Student: The target is nucleoside 2-deoxyribosyltransferase from Candidatus Saccharibacteria: MNSTPPATPPAVFCSYAFTGEDEAVVRARMRTVVAALEQVGCAVYCNLFDPAWPSYHTPGEFIRRALSVLPQYDMVLVIQASSRRSEGMLMEVGAALALGKPIVLAQHHSVGQQSYLSDKLIATRTEVWRSEAELPAVVQRLVSNDSEICQL

The starting minibinder is: MSFEELLRRVYESARKAPQSEADRKALERAKRETLEETGGDPEIAEALEDFVRAYARAVRKGRDDEEARFRLNRAYVRLRRALRKFFSR

Folding the sequences together gives this model.
């Protein structure tokens, strides 16, 4: 059956590091990422824009919410801006692997080989970015329909 | 009708509804047809109303309203999940 209807754009769960980062920088980056994904039709989860965000007081509350939401989404997009470990990001990646969710990684070039998240057993696709201006195109390519990637 | 075709019909009908009275009527028809095709499933009925309401609010609030966009994305995902569960039975 080669005459398939157009695929519905995926629902994308965004995973990123927040704790210990410059909040304004992270919010601007994720705003850009969300806008780029929405431009190509994706429904995007990013908890920075959850109106309930002010009611979460501990990291545990954010993680519990993320784990309750993650099963509803098709894939995880990880935005890695540094080699600094994020416990929340790693827990979300681990949950995604356990649930069989595809993971794609947008990795800042400064990370290099300091992170194993680009391992193919973890992230099925990785793209390296250098500047914030590249992120819209990078994330849009990463969430492309896998049929274009899995050419046989 | 496939899961993907039904979901696309609902989404496009909600998107077009603010443009004209004809498009508003088409949305109401799409809502009815969806419920008929899914056997009046109460989870789908609730998710469909929530999605339509969230979409209308997002249009009213404008592109830059981050809360409305977040709520719309959540409502869409919940509708999609409810429909997928039905078609997997």
């Amino acid at each position: 059956m080669n005459s398939t209807p157009p695929a519905t754009p995926p629902a994308v769960f965004c995973s990123y590091a927040f704790t210990g980062e410059d909040e304004a920088v992270v919010r601007a980056r994720m705003r850009t990422v969300v806008a780029a994904l929405e431009q190509v039709g994706c429904a995007v989860y990013c908890n920075l824009f959850d109106p309930a965000w002010p009611s979460y007081h501990t990291p545990g509350e954010f993680i519990r919410r993320a784990l309750s939401v993650l099963p509803q989404y098709d894939m995880v997009l990880v935005i890695q801006a540094s080699s600094r470990r994020s416990e929340g990001m790693l827990m979300e990646v681990g949950a995604a692997l356990a649930l069989g969710k595809p993971i794609v990684l947008a990795q800042h070039h400064s990370v290099g080989q300091q992170s194993y998240l680009s391992d193919k057993l973890i992230a099925t696709r990785t793209e390296v970015w250098r500047s914030e201006a590249e992120l819209p195109a990078v994330v849009q390519r990463l969430v492309s329909n896998d049929s274009e990637i899995c050419q046989l | 009708m496939s899961f993907e075709e039904l979901l696309r019909r609902v989404y496009e009908s909600a998107r077009k509804a603010p443009q004209s009275e004809a498009d508003r009527k088409a949305l109401e028809r799409a809502k009815r047809e969806t419920l008929e095709e899914t056997g009046g499933d109460p989870e789908i009925a609730e998710a469909l109303e929530d999605f339509v309401r969230a979409y209308a609010r997002a249009v009213r609030k404008g592109r830059d309203d981050e809360e409305a966009r977040f709520r719309l994305n959540r409502a869409y995902v919940r509708l999609r999940r409810a429909l997928r569960k039905f078609f997997s039975r």

All structures and binding outcomes here are computed predictions, not measurements.

The first round makes Arg69→Tyr, Arg74→Leu and Tyr76→Leu in the binder's fourth helix. Arg69 forms a salt bridge with target Glu38, Arg74 hydrogen-bonds to target Gln72 and Tyr73, and Tyr76 rests on target Ala43. Verdict?

Tutor: Strongly detrimental in the prediction, so the starting design remains the current lead. No reliable binding arrangement emerges. Lost polar contacts may be responsible, but no substitution is isolated.

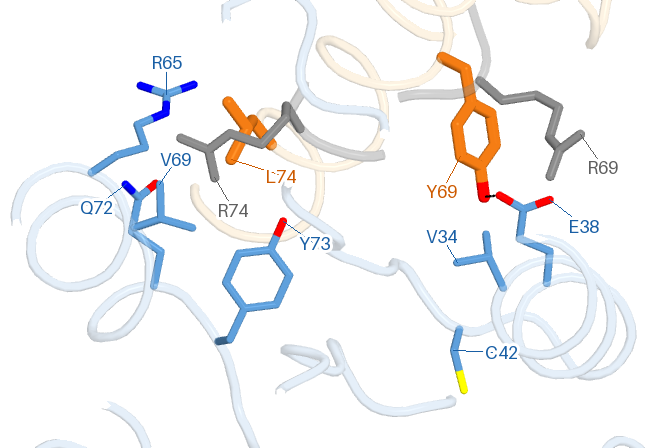
Binder Arg69→Tyr and Arg74→Leu, with old side chains gray, new ones orange, and target residues including Glu38, Gln72 and Tyr73 blue. These views use one predicted model apiece and draw its polar contacts as dashes; the text follows the consensus of the predictions, so the two can differ.

Student: Explain what Arg71→Ile does to binding. Binder Arg71 lies against target Pro51.

Tutor: It enhances predicted binding and joins the current lead. Isoleucine keeps that contact, and its nonpolar side chain probably suits the proline ring better.

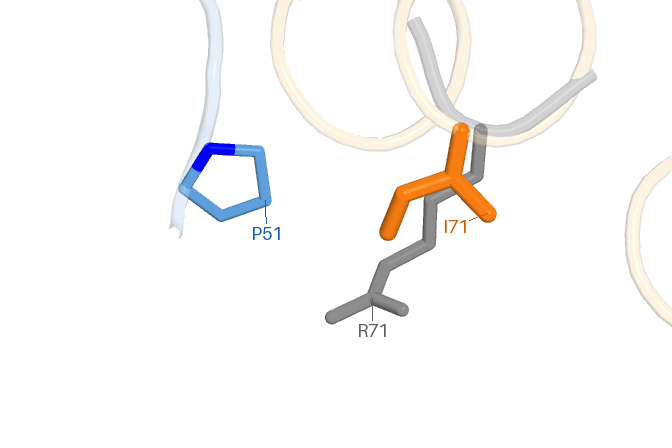
Binder Arg71→Ile beside target Pro51.

Student: Besides hydrogen bonding, binder Arg74 touches target Tyr45 and Val69, near the target's positive Arg65. Does Arg74→Glu improve affinity?

Tutor: No, predicted affinity drops sharply. Glutamate gains a salt bridge with target Arg65, which in this design apparently cannot repay the lost packing and hydrogen bonds.

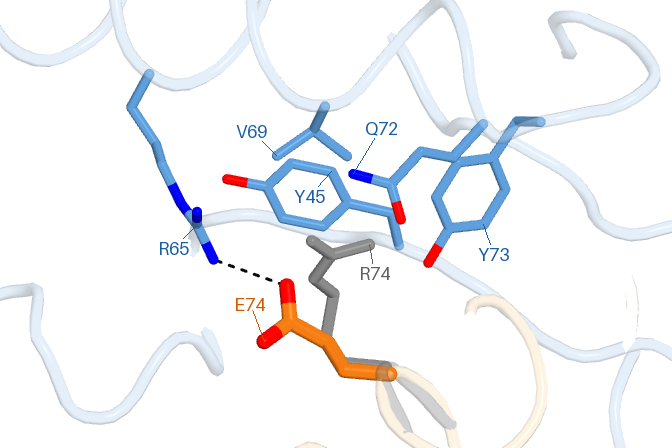
Binder Arg74→Glu among target Tyr45, Arg65, Val69, Gln72 and Tyr73.

Student: Binder Tyr76 contacts target Ala43, and binder Arg78 grazes target Gln72. After Tyr76→Val and Arg78→Val, does the binder attach better?

Tutor: No, it is modelled to attach about as before, and neither is kept. The valines only brush those same partners, suggesting the larger side chains contribute little.

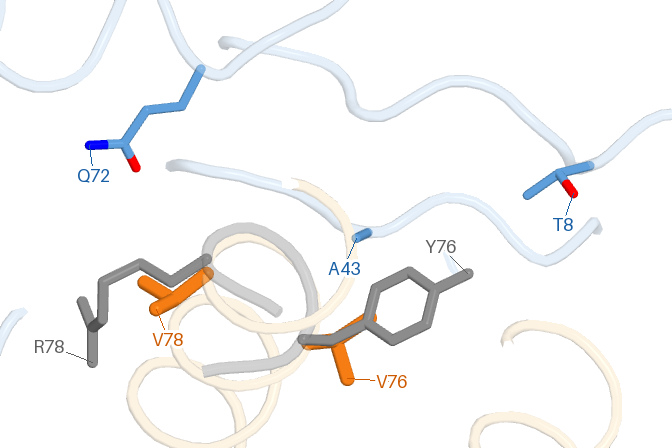
Binder Tyr76→Val and Arg78→Val with target Thr8, Ala43 and Gln72.

Student: Verdict on Tyr76→His alone, at that contact with target Ala43?

Tutor: Predicted to be neutral, so the current lead stands. Histidine preserves the contact, perhaps because a smaller ring suffices, although binder Asn73 loses touch with target Ala43. Binder Glu66 gains a salt bridge with target Arg27.

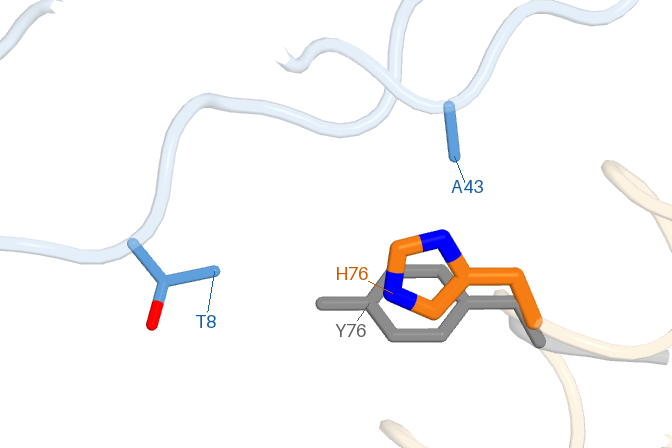
Binder Tyr76→His with target Thr8 and Ala43.

Student: Explain what Glu4→Ala, Ile71→Tyr and Arg74→Glu do together. Glu4, in the binder's first helix, skims target Thr8, Ile71 meets target Pro51, and Arg74 bonds to target Gln72 and Tyr73.

Tutor: They severely impair predicted binding, leaving no trustworthy placement. Arg74→Glu is the likeliest cause, given its effect alone on this lead.

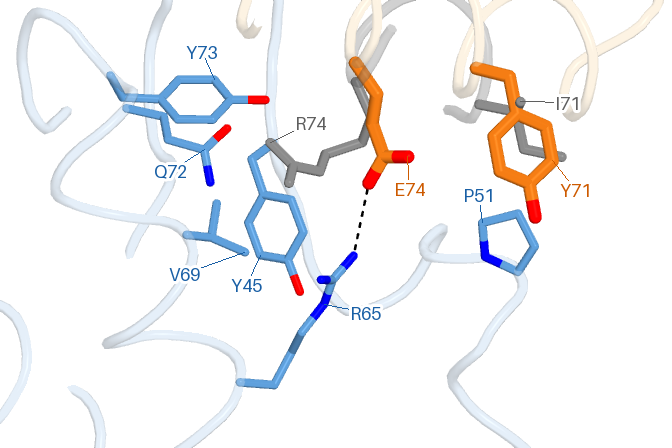
Binder Arg74→Glu and Ile71→Tyr near target Pro51, Arg65, Gln72 and Tyr73.

Student: Binder Glu66 pairs with target Arg31 and touches target Phe49, while binder Arg69 pairs with target Glu38. Do Glu66→Leu and Arg69→Asn improve affinity?

Tutor: No, computed affinity falls steeply, and the binder's position becomes uncertain. Uncharged replacements cannot form either salt bridge, so at least one pair probably matters.

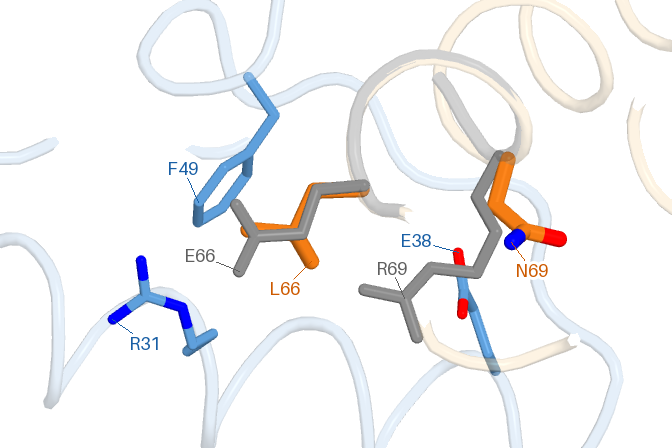
Binder Glu66→Leu and Arg69→Asn, overlaid on the earlier pose, with target Arg31, Glu38 and Phe49.

Student: Binder Leu7 has no stable target contact, and binder Glu67 leans on target Pro51. Is attachment better after Leu7→Phe and Glu67→Pro?

Tutor: Yes, it is predicted to be better, and both enter the current lead. Pro67 stays against target Pro51. Phe7 finds no steady partner, but binder Arg8 and Tyr11 now touch target Pro9 and Ala43, respectively, and binder Arg15 hydrogen-bonds to the backbone of target Glu38. Engaging the first helix may help, though neither substitution can be credited separately.

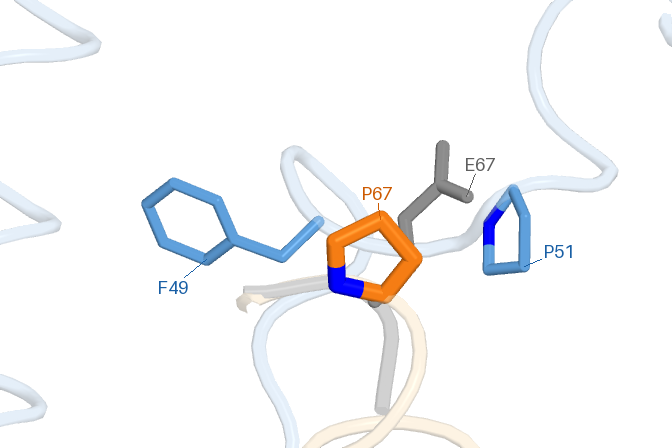
Binder Glu67→Pro with target Phe49 and Pro51.

Student: Verdict on Arg8→Phe and Glu66→Tyr? Binder Arg8 touches target Pro9, and binder Glu66 pairs with target Arg31.

Tutor: Detrimental, by prediction. The binder shifts: Phe8 meets target Pro5 and Pro6, while Tyr66 contacts target Arg31, Val34 and Phe49 and hydrogen-bonds to that arginine's backbone. Losing the salt bridge and the contacts of binder Tyr11 and Arg15 may outweigh this.

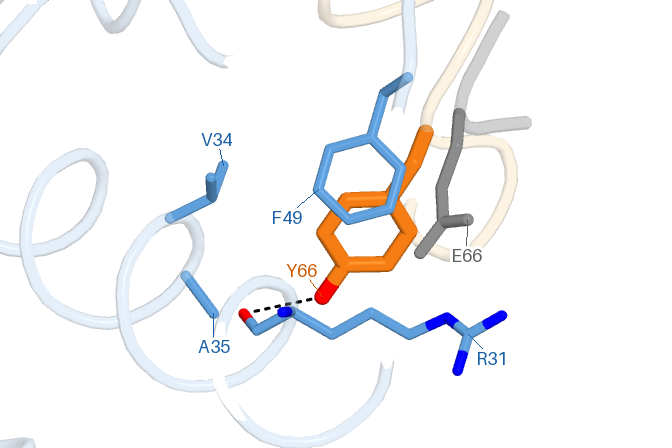
Binder Glu66→Tyr among target Arg31, Val34, Ala35 and Phe49.

Student: Explain the effect of Glu21→Pro, Arg74→Glu and Tyr76→His. Glu21, in the binder's second helix, lacks a steady target partner, Arg74 bonds to target Gln72 and Tyr73, and Tyr76 meets target Ala43.

Tutor: They greatly impair modelled binding. Pro21 remains unengaged, His76 keeps its contact, and Glu74 pairs with target Arg65. Binder Arg80 gains a hydrogen bond to target Pro9's backbone, but binder Arg8, Tyr11 and Arg15 disengage. Losing Arg74's contacts plausibly contributes again.

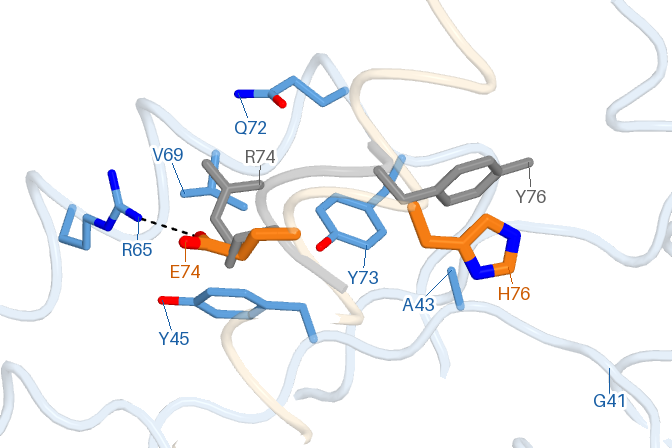
Binder Arg74→Glu and Tyr76→His near target Ala43, Arg65, Gln72 and Tyr73.

Student: Do Tyr76→His, Val77→Ala and Arg81→His improve affinity? Tyr76 touches target Ala43, Val77 target Gln72 and Tyr73, and Arg81 target Gln72.

Tutor: Yes, predicted affinity improves, and all three join the current lead. The histidines retain those partners, while Ala77 keeps only target Tyr73. Binder Glu4 reaches target Ala7 and Thr8, and binder Phe7 meets that threonine, as binder Arg8, Tyr11 and Arg15 let go. Smaller side chains may seat the helix better, but their separate roles are unresolved.

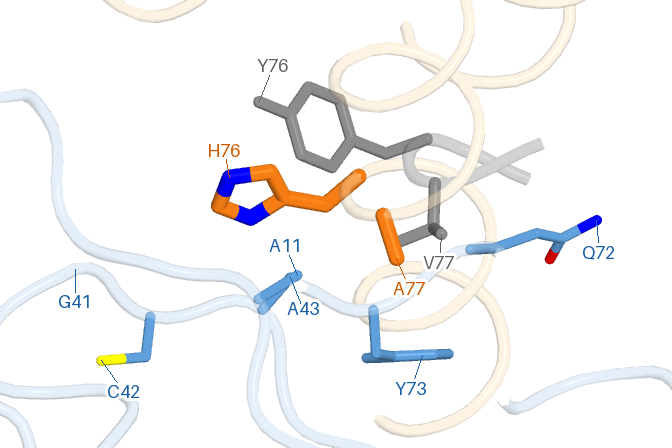
Binder Val77→Ala and Tyr76→His near target Ala43, Gln72 and Tyr73.

Student: Binder Pro67, Ala77 and His81 rest on target Pro51, Tyr73 and Gln72, respectively. Does it attach better after Pro67→Leu, Ala77→Lys and His81→Phe?

Tutor: No, it is expected to attach far less well, and no dependable arrangement appears. A long, charged lysine might crowd alanine's spot, though any of the three could contribute.

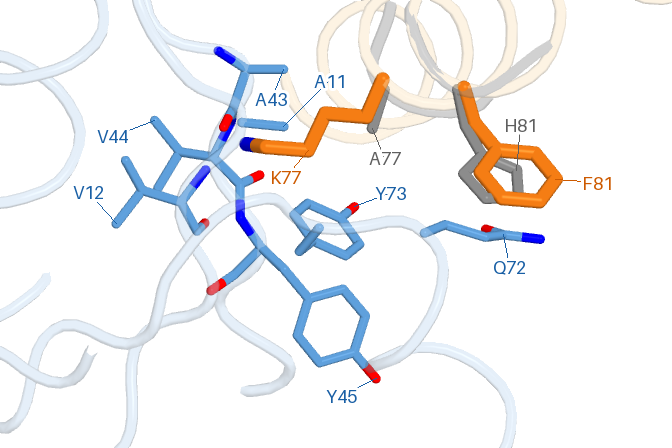
Binder His81→Phe and Ala77→Lys, overlaid on the earlier pose, near target Tyr45, Gln72 and Tyr73.

Student: Verdict on Lys25→Arg and Pro67→Glu? Binder Lys25 makes no lasting target contact, and binder Pro67 touches target Pro51.

Tutor: Computed as neutral, so neither is kept. Arg25 stays unengaged and Glu67 meets target Pro51, while binder Phe70 and Ile71 lose target Cys46 and Pro51, respectively. Proline at binder position 67 seems dispensable here.

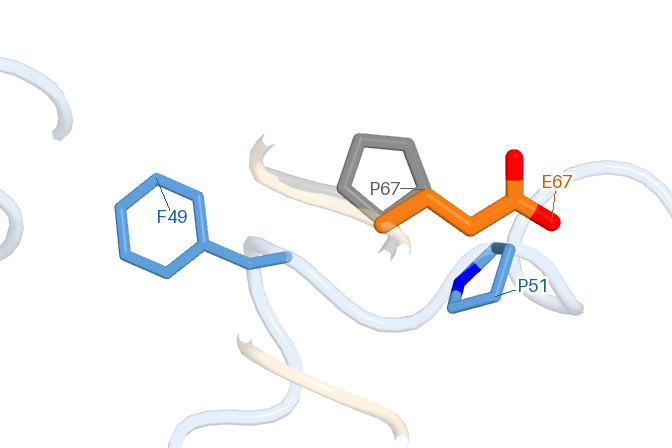
Binder Pro67→Glu with target Phe49 and Pro51.

Student: Explain what Glu4→Ala, Pro18→His and Arg84→Lys do. Glu4 contacts target Ala7 and Thr8, Pro18 has no regular target partner, and Arg84 pairs with target Asp74.

Tutor: They leave predicted binding essentially unchanged, and the current lead stays. Ala4 only grazes target Pro6 and Thr8, binder Phe7 loses that threonine, and binder Arg80 gains target Pro10. Lys84 preserves the salt bridge, suggesting either positive side chain serves.

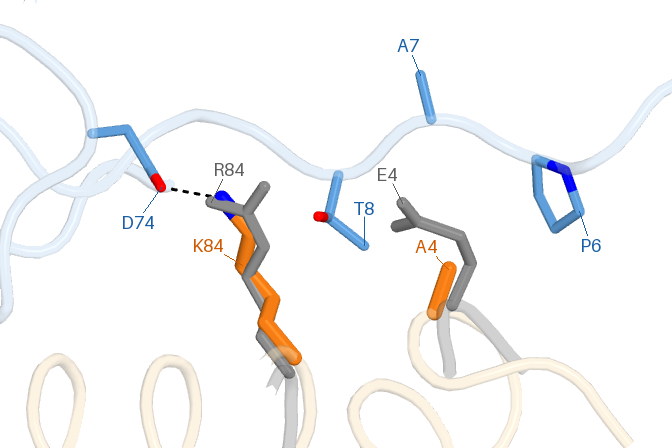
Binder Glu4→Ala and Arg84→Lys with target Pro6, Ala7, Thr8 and Asp74.

Student: Neither binder Gln19 nor Ala82 consistently touches the target. Do Gln19→Leu and Ala82→Ile improve affinity?

Tutor: No, modelled affinity drops. The replacements make no steady target contacts either, so the contacts do not explain this.

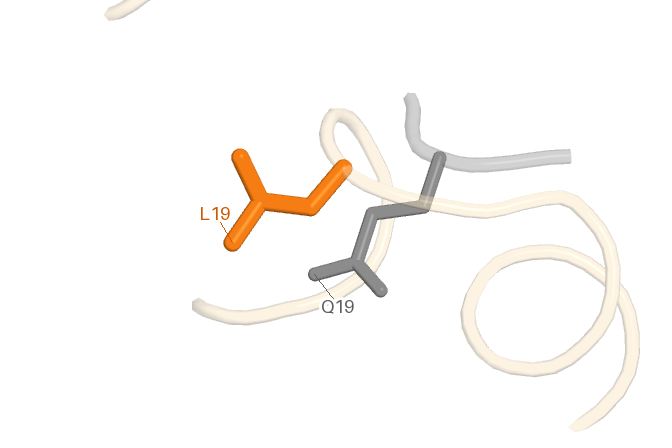
Binder Gln19→Leu, with no target residue close enough to draw.

Student: Binder Ile71 touches target Pro51, and binder Arg74 still bonds to target Gln72 and Tyr73. Is attachment better after Ile71→Tyr and Arg74→Glu?

Tutor: No, it is predicted to be about as before, so neither is adopted. Tyr71 keeps target Pro51, Glu74 pairs with target Arg65, and binder Phe70 loses target Cys46. Glutamate's cost apparently depends on the surrounding sequence, though the contacts do not show why.

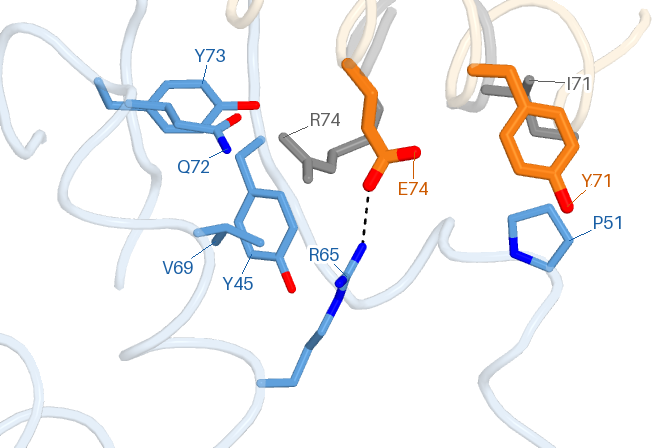
Binder Arg74→Glu and Ile71→Tyr near target Tyr45, Pro51, Arg65 and Tyr73.

Student: Which design is best overall?

Tutor: The one carrying Leu7→Phe, Glu67→Pro, Arg71→Ile, Tyr76→His, Val77→Ala and Arg81→His, with a confidently modelled interface and far better predicted binding than the start: MSFEELFRRVYESARKAPQSEADRKALERAKRETLEETGGDPEIAEALEDFVRAYARAVRKGRDDEPARFILNRAHARLRHALRKFFSR

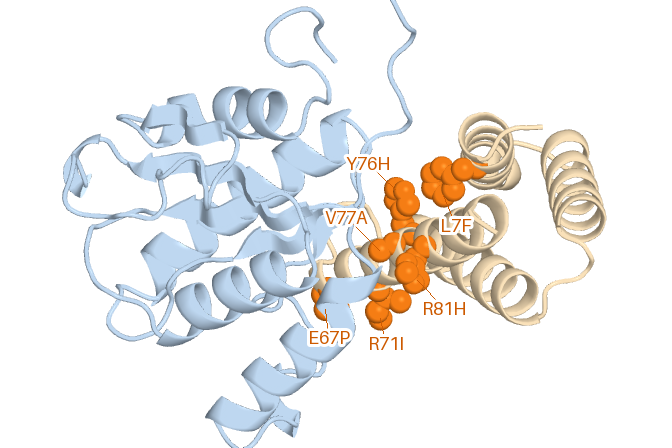
The final complex, with the target pale blue, the binder pale orange and side chains that differ from the start as orange spheres.

Student: What does this target want from a binder?

Tutor: The predictions favor a fourth helix combining nonpolar packing with matched charges. Binder Phe70, never varied, lies across target Tyr45, Cys46, Phe49, Asp50 and Pro51, and beside it Ile71 is the only substitution shown to help alone. They favor an acid at binder position 66 for target Arg31, and positive side chains at 69 for target Glu38 and at 80 and 84 for target Asp74. Arginine is the safest choice at 74, position 76 is tolerant, and alanine at 77 with histidine at 81 does well in combination.

They argue against removing the charges at 66 and 69 together, against bulkier residues at 67, 77 and 81 together, and against glutamate at 74, which accompanies large losses in every setting but one.